# Mutating a minibinder against a universal stress protein

The target is a universal stress protein family protein from Hyphomicrobiales.

Target sequence: MAIKDVVCILDIETDLTTATVQIASELASQMDAHLTGVAPLIEPVVPALMVQPVPDQFITDARNRAKEKAESAIERFSDYAKVNGLPFETRILDIMPGGLDTLLNHARMCDLIVIGQDHPDRPEPLRVDLIEAALFDSGRPIMIVPYVGVEAFSAKKIMVAWDGSKTAAHAVYAAMSILEKAEEVEVVMVDAEKLHLPGDPGADLAVYLSRHGVNVSVQKIASTEEGVSDALIKYVEANGNDLVVMGGYGHSRVREFVLGGATRGMLESMPIPCLMAH

Starting binder sequence: SRTEKFIERFIKMMKKKAAEQKDKKIAEYLLKLFIKQVKELVKKYGGNPKKLRFELYGLYKFFKFLVDKLN

This is the structural model for those sequences.
């Protein structure tokens, strides 16, 4: 699958160029892709009881401040793209009236959405809602960029977290052009014996990937007491993977079984970029 | 629940912002009013957690703007 259009969902609550912008830009450059920066505008809500006592100018100023934050994110994105010689465009979208549907109606015209991980210490509390809407409702794969610890796109030693699910298969298919360029790919299965899959699905996936010229191996590991995502994260930390490819919320009973925590755990604690598909 | 954690996060962020202000009396008044409005939004939108989270964020942005103008 060729990646020719990349959408980067901008972080409007920071004054800094984020790793999300850097990784989206580097990936777009490597793929010779068009890059779009989208700034969600989130307008303040004025309580009804305060409309009369608060001067109209304060209400106007609060709205202008929100607009200024979105415009500043766009400016930082544009400056970064210009310095790196990228073809790009920008959009500011007011998402309060239409919610996340407004954002997705514009963002899904792409091959990949790049979005930053929720930062627990920063005031952008809708980040999880944005990530989930992009994963479930965009129809596109997403790349989620850690809020800390990553400053460049690298996809040399890729982990494919494989559970045999439809969403994991979609993620592999969506990532194929990236997987084909990797130095090595590790198919990692957590608690493989508990997946109740026919045959040897790790081996079958490895054969499929080998037909694409991928240098692939299969690793079977056990979950920890903290679950599947903890096992994956510890594996990454010990083995130096620089990208994870996985399904997002693949089984309907995910929350009721150990496999059900893997997506949420990665969304909360992943140390490297994660490409997910639903 | 995710919505309860979301509310706690907003209240924590607003308390921190108010504590940074030089005018403690007005900042404390605005914080008290913010918490009151959070309770009203929960009453109004408690059956729709996604709408509640959007409304809470919009409310936070307005009160944060007011507190920031104190300095």
């Amino acid at each position: 699958m060729a990646i020719k259009d990349v959408v980067c969902i901008l972080d409007i609550e920071t004054d800094l160029t984020t790793a999300t912008v850097q990784i989206a830009s580097e990936l777009a450059s490597q793929m010779d892709a068009h890059l779009t920066g989208v700034a969600p505008l989130i307008e303040p809500v004025v309580p009804a009881l305060m409309v009369q006592p608060v001067p109209d100018q304060f209400i106007t100023d609060a709205r202008n401040r929100a607009k200024e934050k979105a415009e500043s994110a766009i400016e930082r994105f544009s400056d970064y793209a210009k310095v790196n010689g990228l073809p790009f465009e920008t959009r500011i979208l007011d998402i309060m009236p239409g919610g996340l549907d407004t954002l997705l109606n514009h963002a899904r015209m792409c091959d990949l959405i790049v979005i930053g991980q929720d930062h627990p210490d920063r005031p952008e509390p809708l980040r999880v809602d944005l990530i989930e809407a992009a994963l479930f409702d965009s129809g596109r794969p997403i790349m989620i960029v850690p809020y800390v610890g990553v400053e460049a796109f690298s996809a040399k030693k890729i982990m494919v977290a494989w559970d045999g699910s439809k969403t994991a298969a979609h993620a592999v298919y969506a990532a194929m052009s990236i997987l084909e360029k990797a130095e090595e790919v590790e198919v990692v299965m957590v608690d493989a014996e508990k997946l109740h899959l026919p045959g040897d699905p790790g081996a079958d996936l490895a054969v499929y990937l080998s037909r694409h010229g991928v240098n692939v191996s299969v690793q079977k590991i056990a979950s920890t007491e903290e679950g599947v995502s903890d096992a994956l994260i510890k594996y990454v930390e010990a083995n130096g993977n620089d990208l994870v490819v996985m399904g997002g919320y693949g089984h309907s009973r995910v929350r009721e079984f150990v496999l059900g925590g893997a997506t949420r755990g990665m969304l909360e604690s992943m140390p490297i970029p994660c490409l997910m598909a639903h | 629940s995710r919505t309860e954690k979301f509310i706690e996060r907003f209240i924590k962020m607003m308390k921190k912002k108010a504590a940074e202000q030089k005018d403690k009396k007005i900042a404390e008044y605005l914080l008290k009013l913010f918490i009151k409005q959070v309770k009203e939004l929960v009453k109004k939108y408690g059956g729709n957690p996604k709408k509640l989270r959007f409304e809470l964020y919009g409310l936070y942005k307005f009160f944060k703007f007011l507190v920031d103008k104190l300095n």

All the structures and binding effects described here come from computed predictions, not from measurements.

## Helix 3 beside the target's Phe58 and Ile95

The starting binder is the first parent, the design against which a mutation is judged. Its Lys69, near the end of helix 3, rests against target Phe58. What does mutating lysine 69 to arginine do?

Prediction: Predicted binding is essentially unchanged, and the parent stays. Arginine preserves the positive charge but sits near the similarly charged target Arg65, apparently to no advantage.

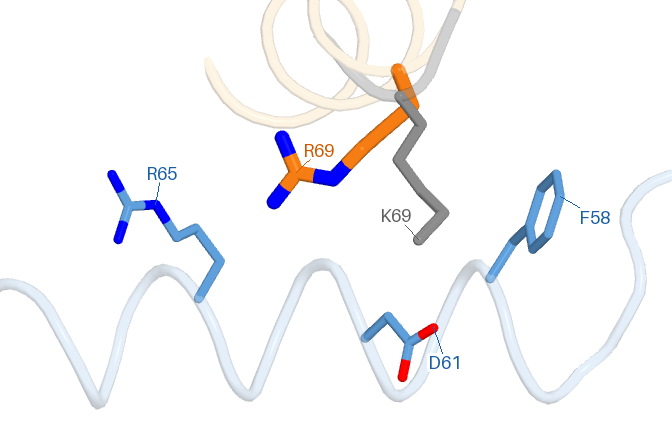
Lysine 69 (gray) to arginine (orange), with target Phe58, Asp61 and Arg65 in blue. Each close-up shows one of several predicted models, with close polar atoms joined by dashes; the text goes by what most predictions agree on, which may be fewer bonds.

Binder Phe54, earlier in helix 3, touches target Ile95, Gly99, Leu100 and Leu126. How does a design with phenylalanine 54 to leucine fare?

Prediction: Predicted binding is greatly improved, and this design becomes the parent. Leu54 nestles against target Ile95 and Met96. Elsewhere, binder Lys64 and Lys69 gain salt bridges to target Glu13 and Asp61, respectively. The smaller hydrophobic side chain may let the whole helix settle more comfortably.

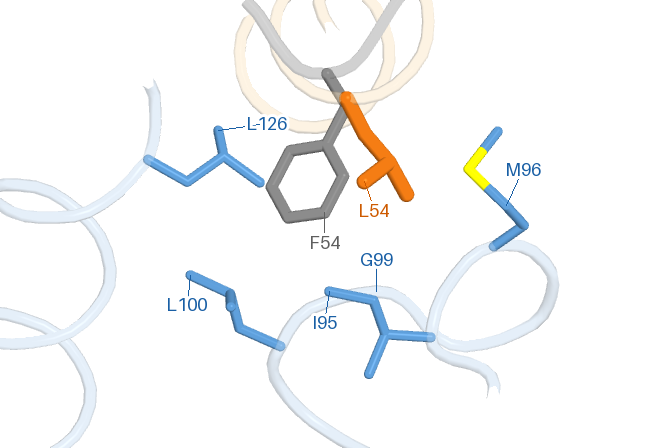
Phenylalanine 54 to leucine, with target Ile95, Met96, Gly99, Leu100 and Leu126.

Binder Leu66, also in helix 3, leans on target Phe58. What follows from leucine 66 to histidine?

Prediction: The mutation reduces predicted binding and is dropped. His66 still touches Phe58 and adds a hydrogen bond to its backbone, but binder Phe62 loses contact with target Val45 and Val46. The new bond probably fails to repay the lost hydrophobic packing.

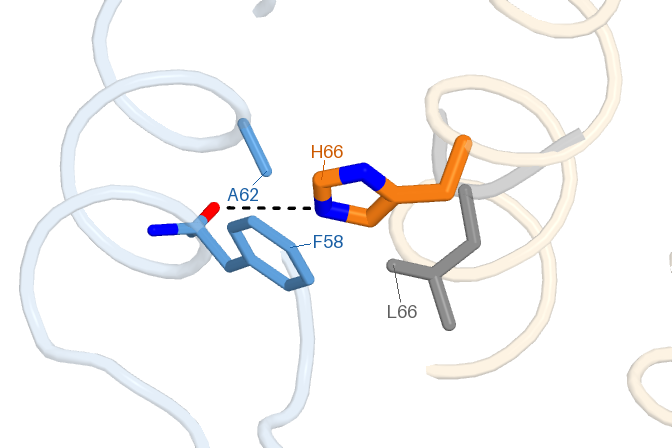
Leucine 66 to histidine, beside target Phe58 and Ala62.

## Helices 1 and 3 against the target's loops

In helix 1, binder Arg9 forms a salt bridge with target Asp118 and touches target Pro123. What is the effect of arginine 9 to glutamine?

Prediction: Predicted binding stays about the same, so Arg9 remains. Gln9 gives up the salt bridge and lies against target Pro125, suggesting that the charge pair contributes little overall.

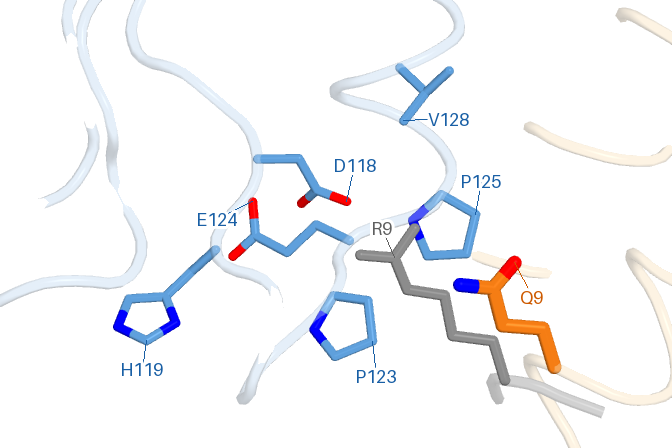
Arginine 9 to glutamine, with target Asp118, Pro123 and Pro125.

Binder Leu54 sits against target Ile95 and Met96. What happens with leucine 54 to lysine?

Prediction: Predicted binding is greatly reduced, and Leu54 is kept. No reliable bound arrangement emerges, so the new contacts are unknown. A charge is likely costly on this nonpolar patch, which accommodates phenylalanine and favors leucine.

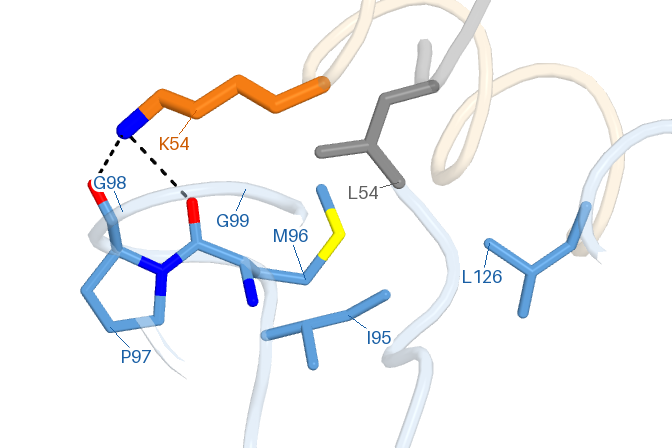
Leucine 54 to lysine, with target Ile95, Met96 and Leu126.

Binder Tyr57, in helix 3, hydrogen-bonds to target Glu13 and lies against target Ile42, Pro125 and Leu126. How does tyrosine 57 to lysine compare?

Prediction: Predicted binding falls sharply, and the parent stands. The binder cannot be placed on the target with confidence. Lysine could in principle pair with Glu13, but it probably cannot replace the ring's broad contact with nonpolar neighbors.

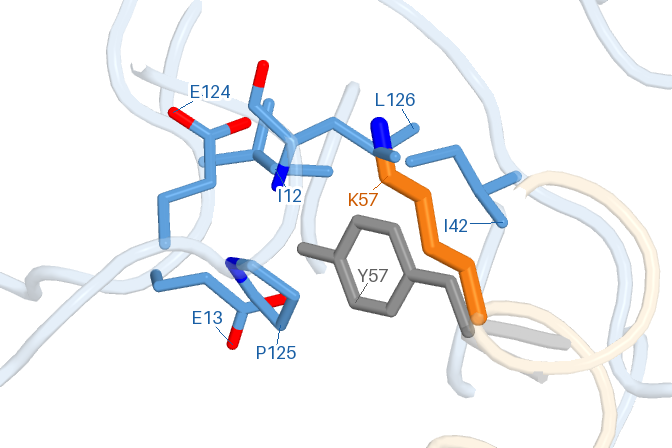
Tyrosine 57 to lysine, overlaid on the parent's pose, with target Glu13, Ile42, Pro125 and Leu126.

Binder Arg9 still pairs with target Asp118 and touches target Pro123. What does reversing its charge, with arginine 9 to glutamate, do?

Prediction: There is no appreciable change in predicted binding, and the mutation is set aside. Glu9 only grazes target Pro125. Binder Tyr57 loses its hydrogen bond to target Glu13, while binder Phe62 and Phe63 gain contact with target Met50, shifts that may offset one another.

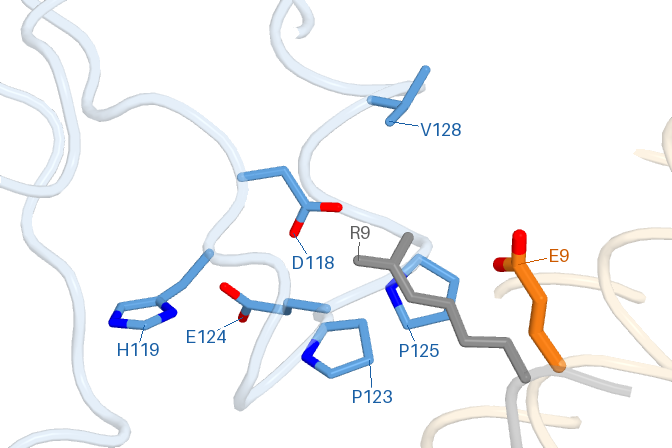
Arginine 9 to glutamate, near target Asp118, Pro123 and Pro125.

Binder Gly58, in helix 3, makes a hydrogen bond from its own backbone to that of target Val45. What comes of glycine 58 to lysine?

Prediction: This design shows greatly reduced predicted binding, so Gly58 stays. The modelled complex is too uncertain to supply contacts. Glycine likely lets the two backbones approach closely, leaving no room for a long side chain.

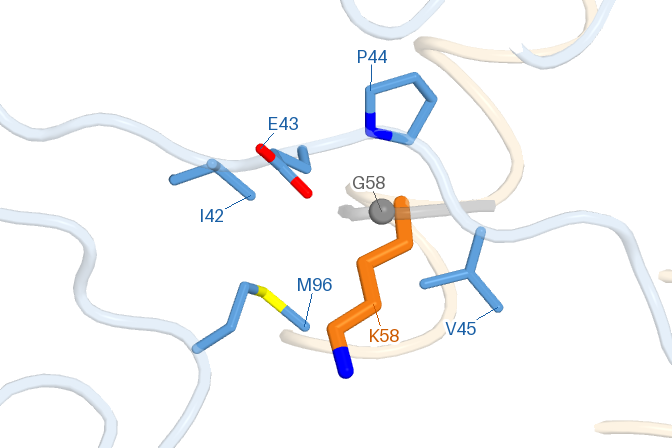
Glycine 58 to lysine, with target Ile42, Glu43, Pro44 and Val45.

## Around the target's Met50, Asp118 and Pro47

In helix 2, binder Leu33 touches target Met50. Where does leucine 33 to glutamate lead?

Prediction: Predicted binding is improved, making this the new parent. Glu33 keeps the Met50 contact, binder Phe63 joins it there, and binder Tyr29 gains a hydrogen bond to the backbone of target Gln52. Glutamate forms no salt bridge with the target, so the benefit may come indirectly through these neighbors.

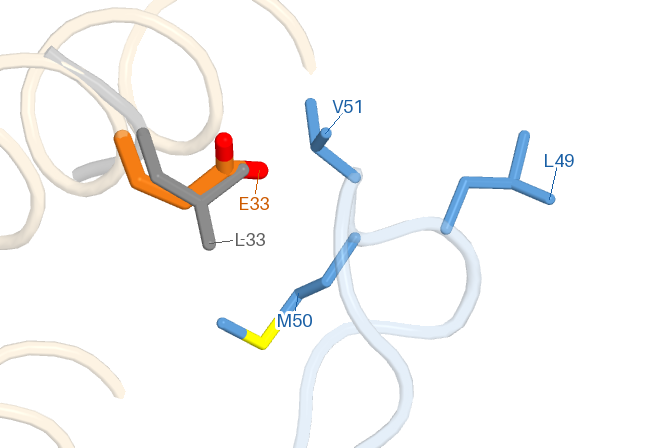
Leucine 33 to glutamate, beside target Leu49, Met50 and Val51.

In this parent, binder Arg9 pairs with target Asp118 and hydrogen-bonds to the backbone of target His119. How does arginine 9 to glutamine behave in this setting?

Prediction: Predicted binding is effectively unchanged, and the parent is retained. Gln9 trades both polar links for contact with target Pro125. Such links may be worth little where water competes for the same groups.

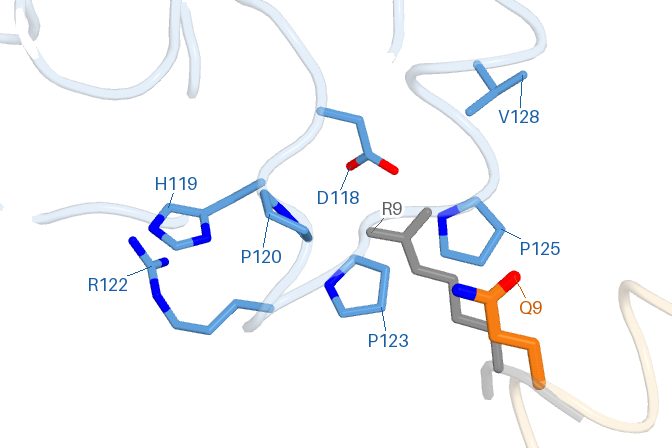
Arginine 9 to glutamine, with target Asp118, His119 and Pro125.

Binder Leu59, in helix 3, rests on target Pro47. What results from leucine 59 to glutamate?

Prediction: Predicted binding is reduced, so Leu59 remains. Glu59 merely brushes target Val45, and binder Phe63 also loses Pro47, although binder Phe34 now reaches it. The nonpolar proline ring is probably better served by leucine than by a charged group.

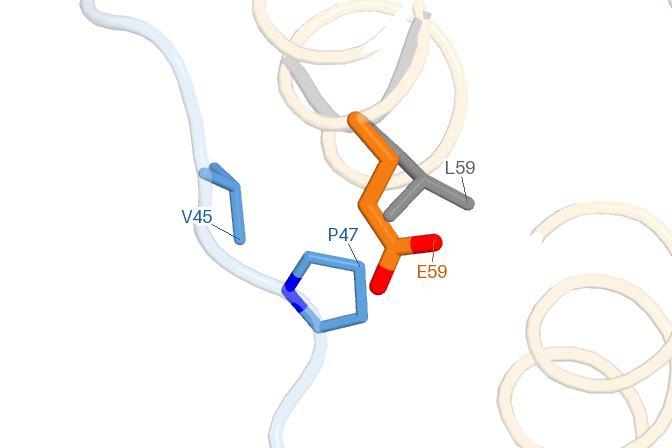
Leucine 59 to glutamate, with target Val45 and Pro47.

## The charged edges of the interface

Binder Lys64, in helix 3, forms a salt bridge with target Glu13 and lies near the target's positively charged Lys69. What does lysine 64 to glutamate bring?

Prediction: The mutation improves predicted binding and is carried into the next parent. Glu64 pairs with target Arg65 but sits near the negative Glu13, and binder Lys61 now lies close to target Lys69. Arg65 may be the more useful partner, though these mixed contacts do not fully explain the gain.

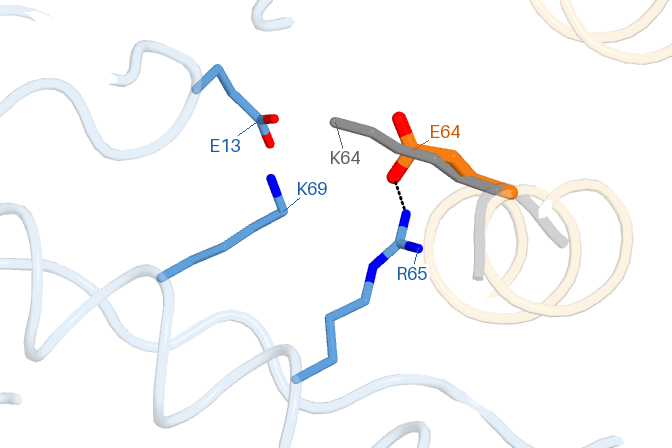
Lysine 64 to glutamate, with target Glu13, Arg65 and Lys69.

The binder's own Lys69 touches target Phe58 and forms a salt bridge with target Asp61. How does lysine 69 to tryptophan turn out?

Prediction: With tryptophan, predicted binding is reduced, and lysine is kept. Trp69 still contacts Phe58 but cannot form the salt bridge, and binder Tyr29 loses its hold on target Gln52. Since arginine is tolerated in an earlier parent, a flexible, positive side chain seems to suit this position.

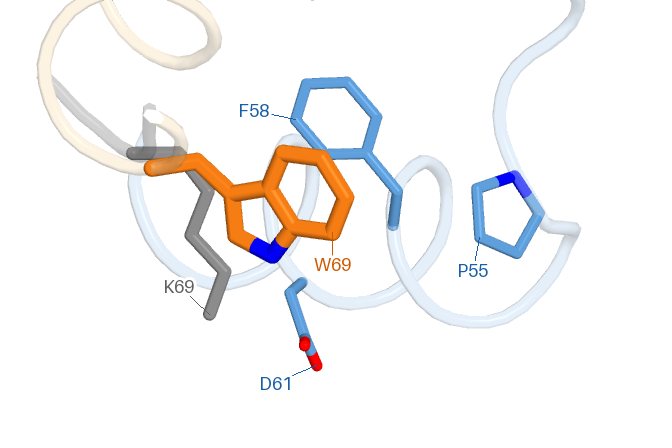
Lysine 69 to tryptophan, near target Pro55, Phe58 and Asp61.

Binder Arg9 retains its salt bridge to target Asp118. What about arginine 9 to isoleucine?

Prediction: Predicted binding holds about level, leaving the parent in place. Ile9 lies against target Pro125. With positive, negative, neutral polar and hydrophobic residues all faring similarly, this position appears permissive.

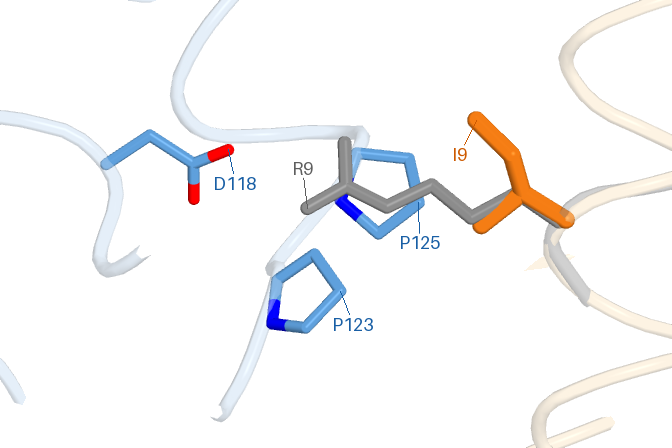
Arginine 9 to isoleucine, with target Asp118, Pro123 and Pro125.

## The interface as a whole

The best design combines phenylalanine 54 to leucine, leucine 33 to glutamate and lysine 64 to glutamate. Its predicted binding is greatly improved over the start, and its interface is modelled with confidence.

Final binder sequence: SRTEKFIERFIKMMKKKAAEQKDKKIAEYLLKEFIKQVKELVKKYGGNPKKLRLELYGLYKFFEFLVDKLN

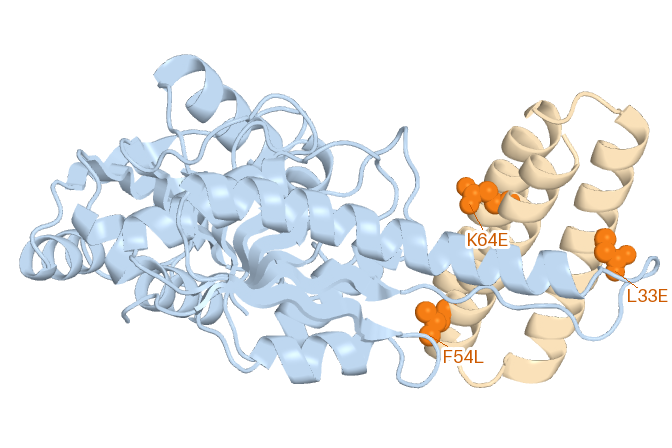
The final complex, with the target pale blue, the binder pale orange and the side chains that differ from the start as orange spheres.

The predictions favor a binder whose helix 3 presents a closely fitting, largely nonpolar face. That means leucine at 54 against target Ile95 and Met96, tyrosine at 57 for both packing and hydrogen bonding, glycine at 58 beside the target's Val45 backbone, and leucine at 59 on target Pro47. Binder Phe62, Phe63 and Phe65 extend this face, though no mutation tests them.

Around that core, the predictions favor glutamate at binder positions 33 and 64, beside target Met50 and Arg65 respectively, and a positive side chain at binder position 69, near target Asp61. Binder position 9 accepts varied chemistry. They argue against lysine at 54, 57 or 58, glutamate at 59, histidine in place of Leu66 and tryptophan at 69.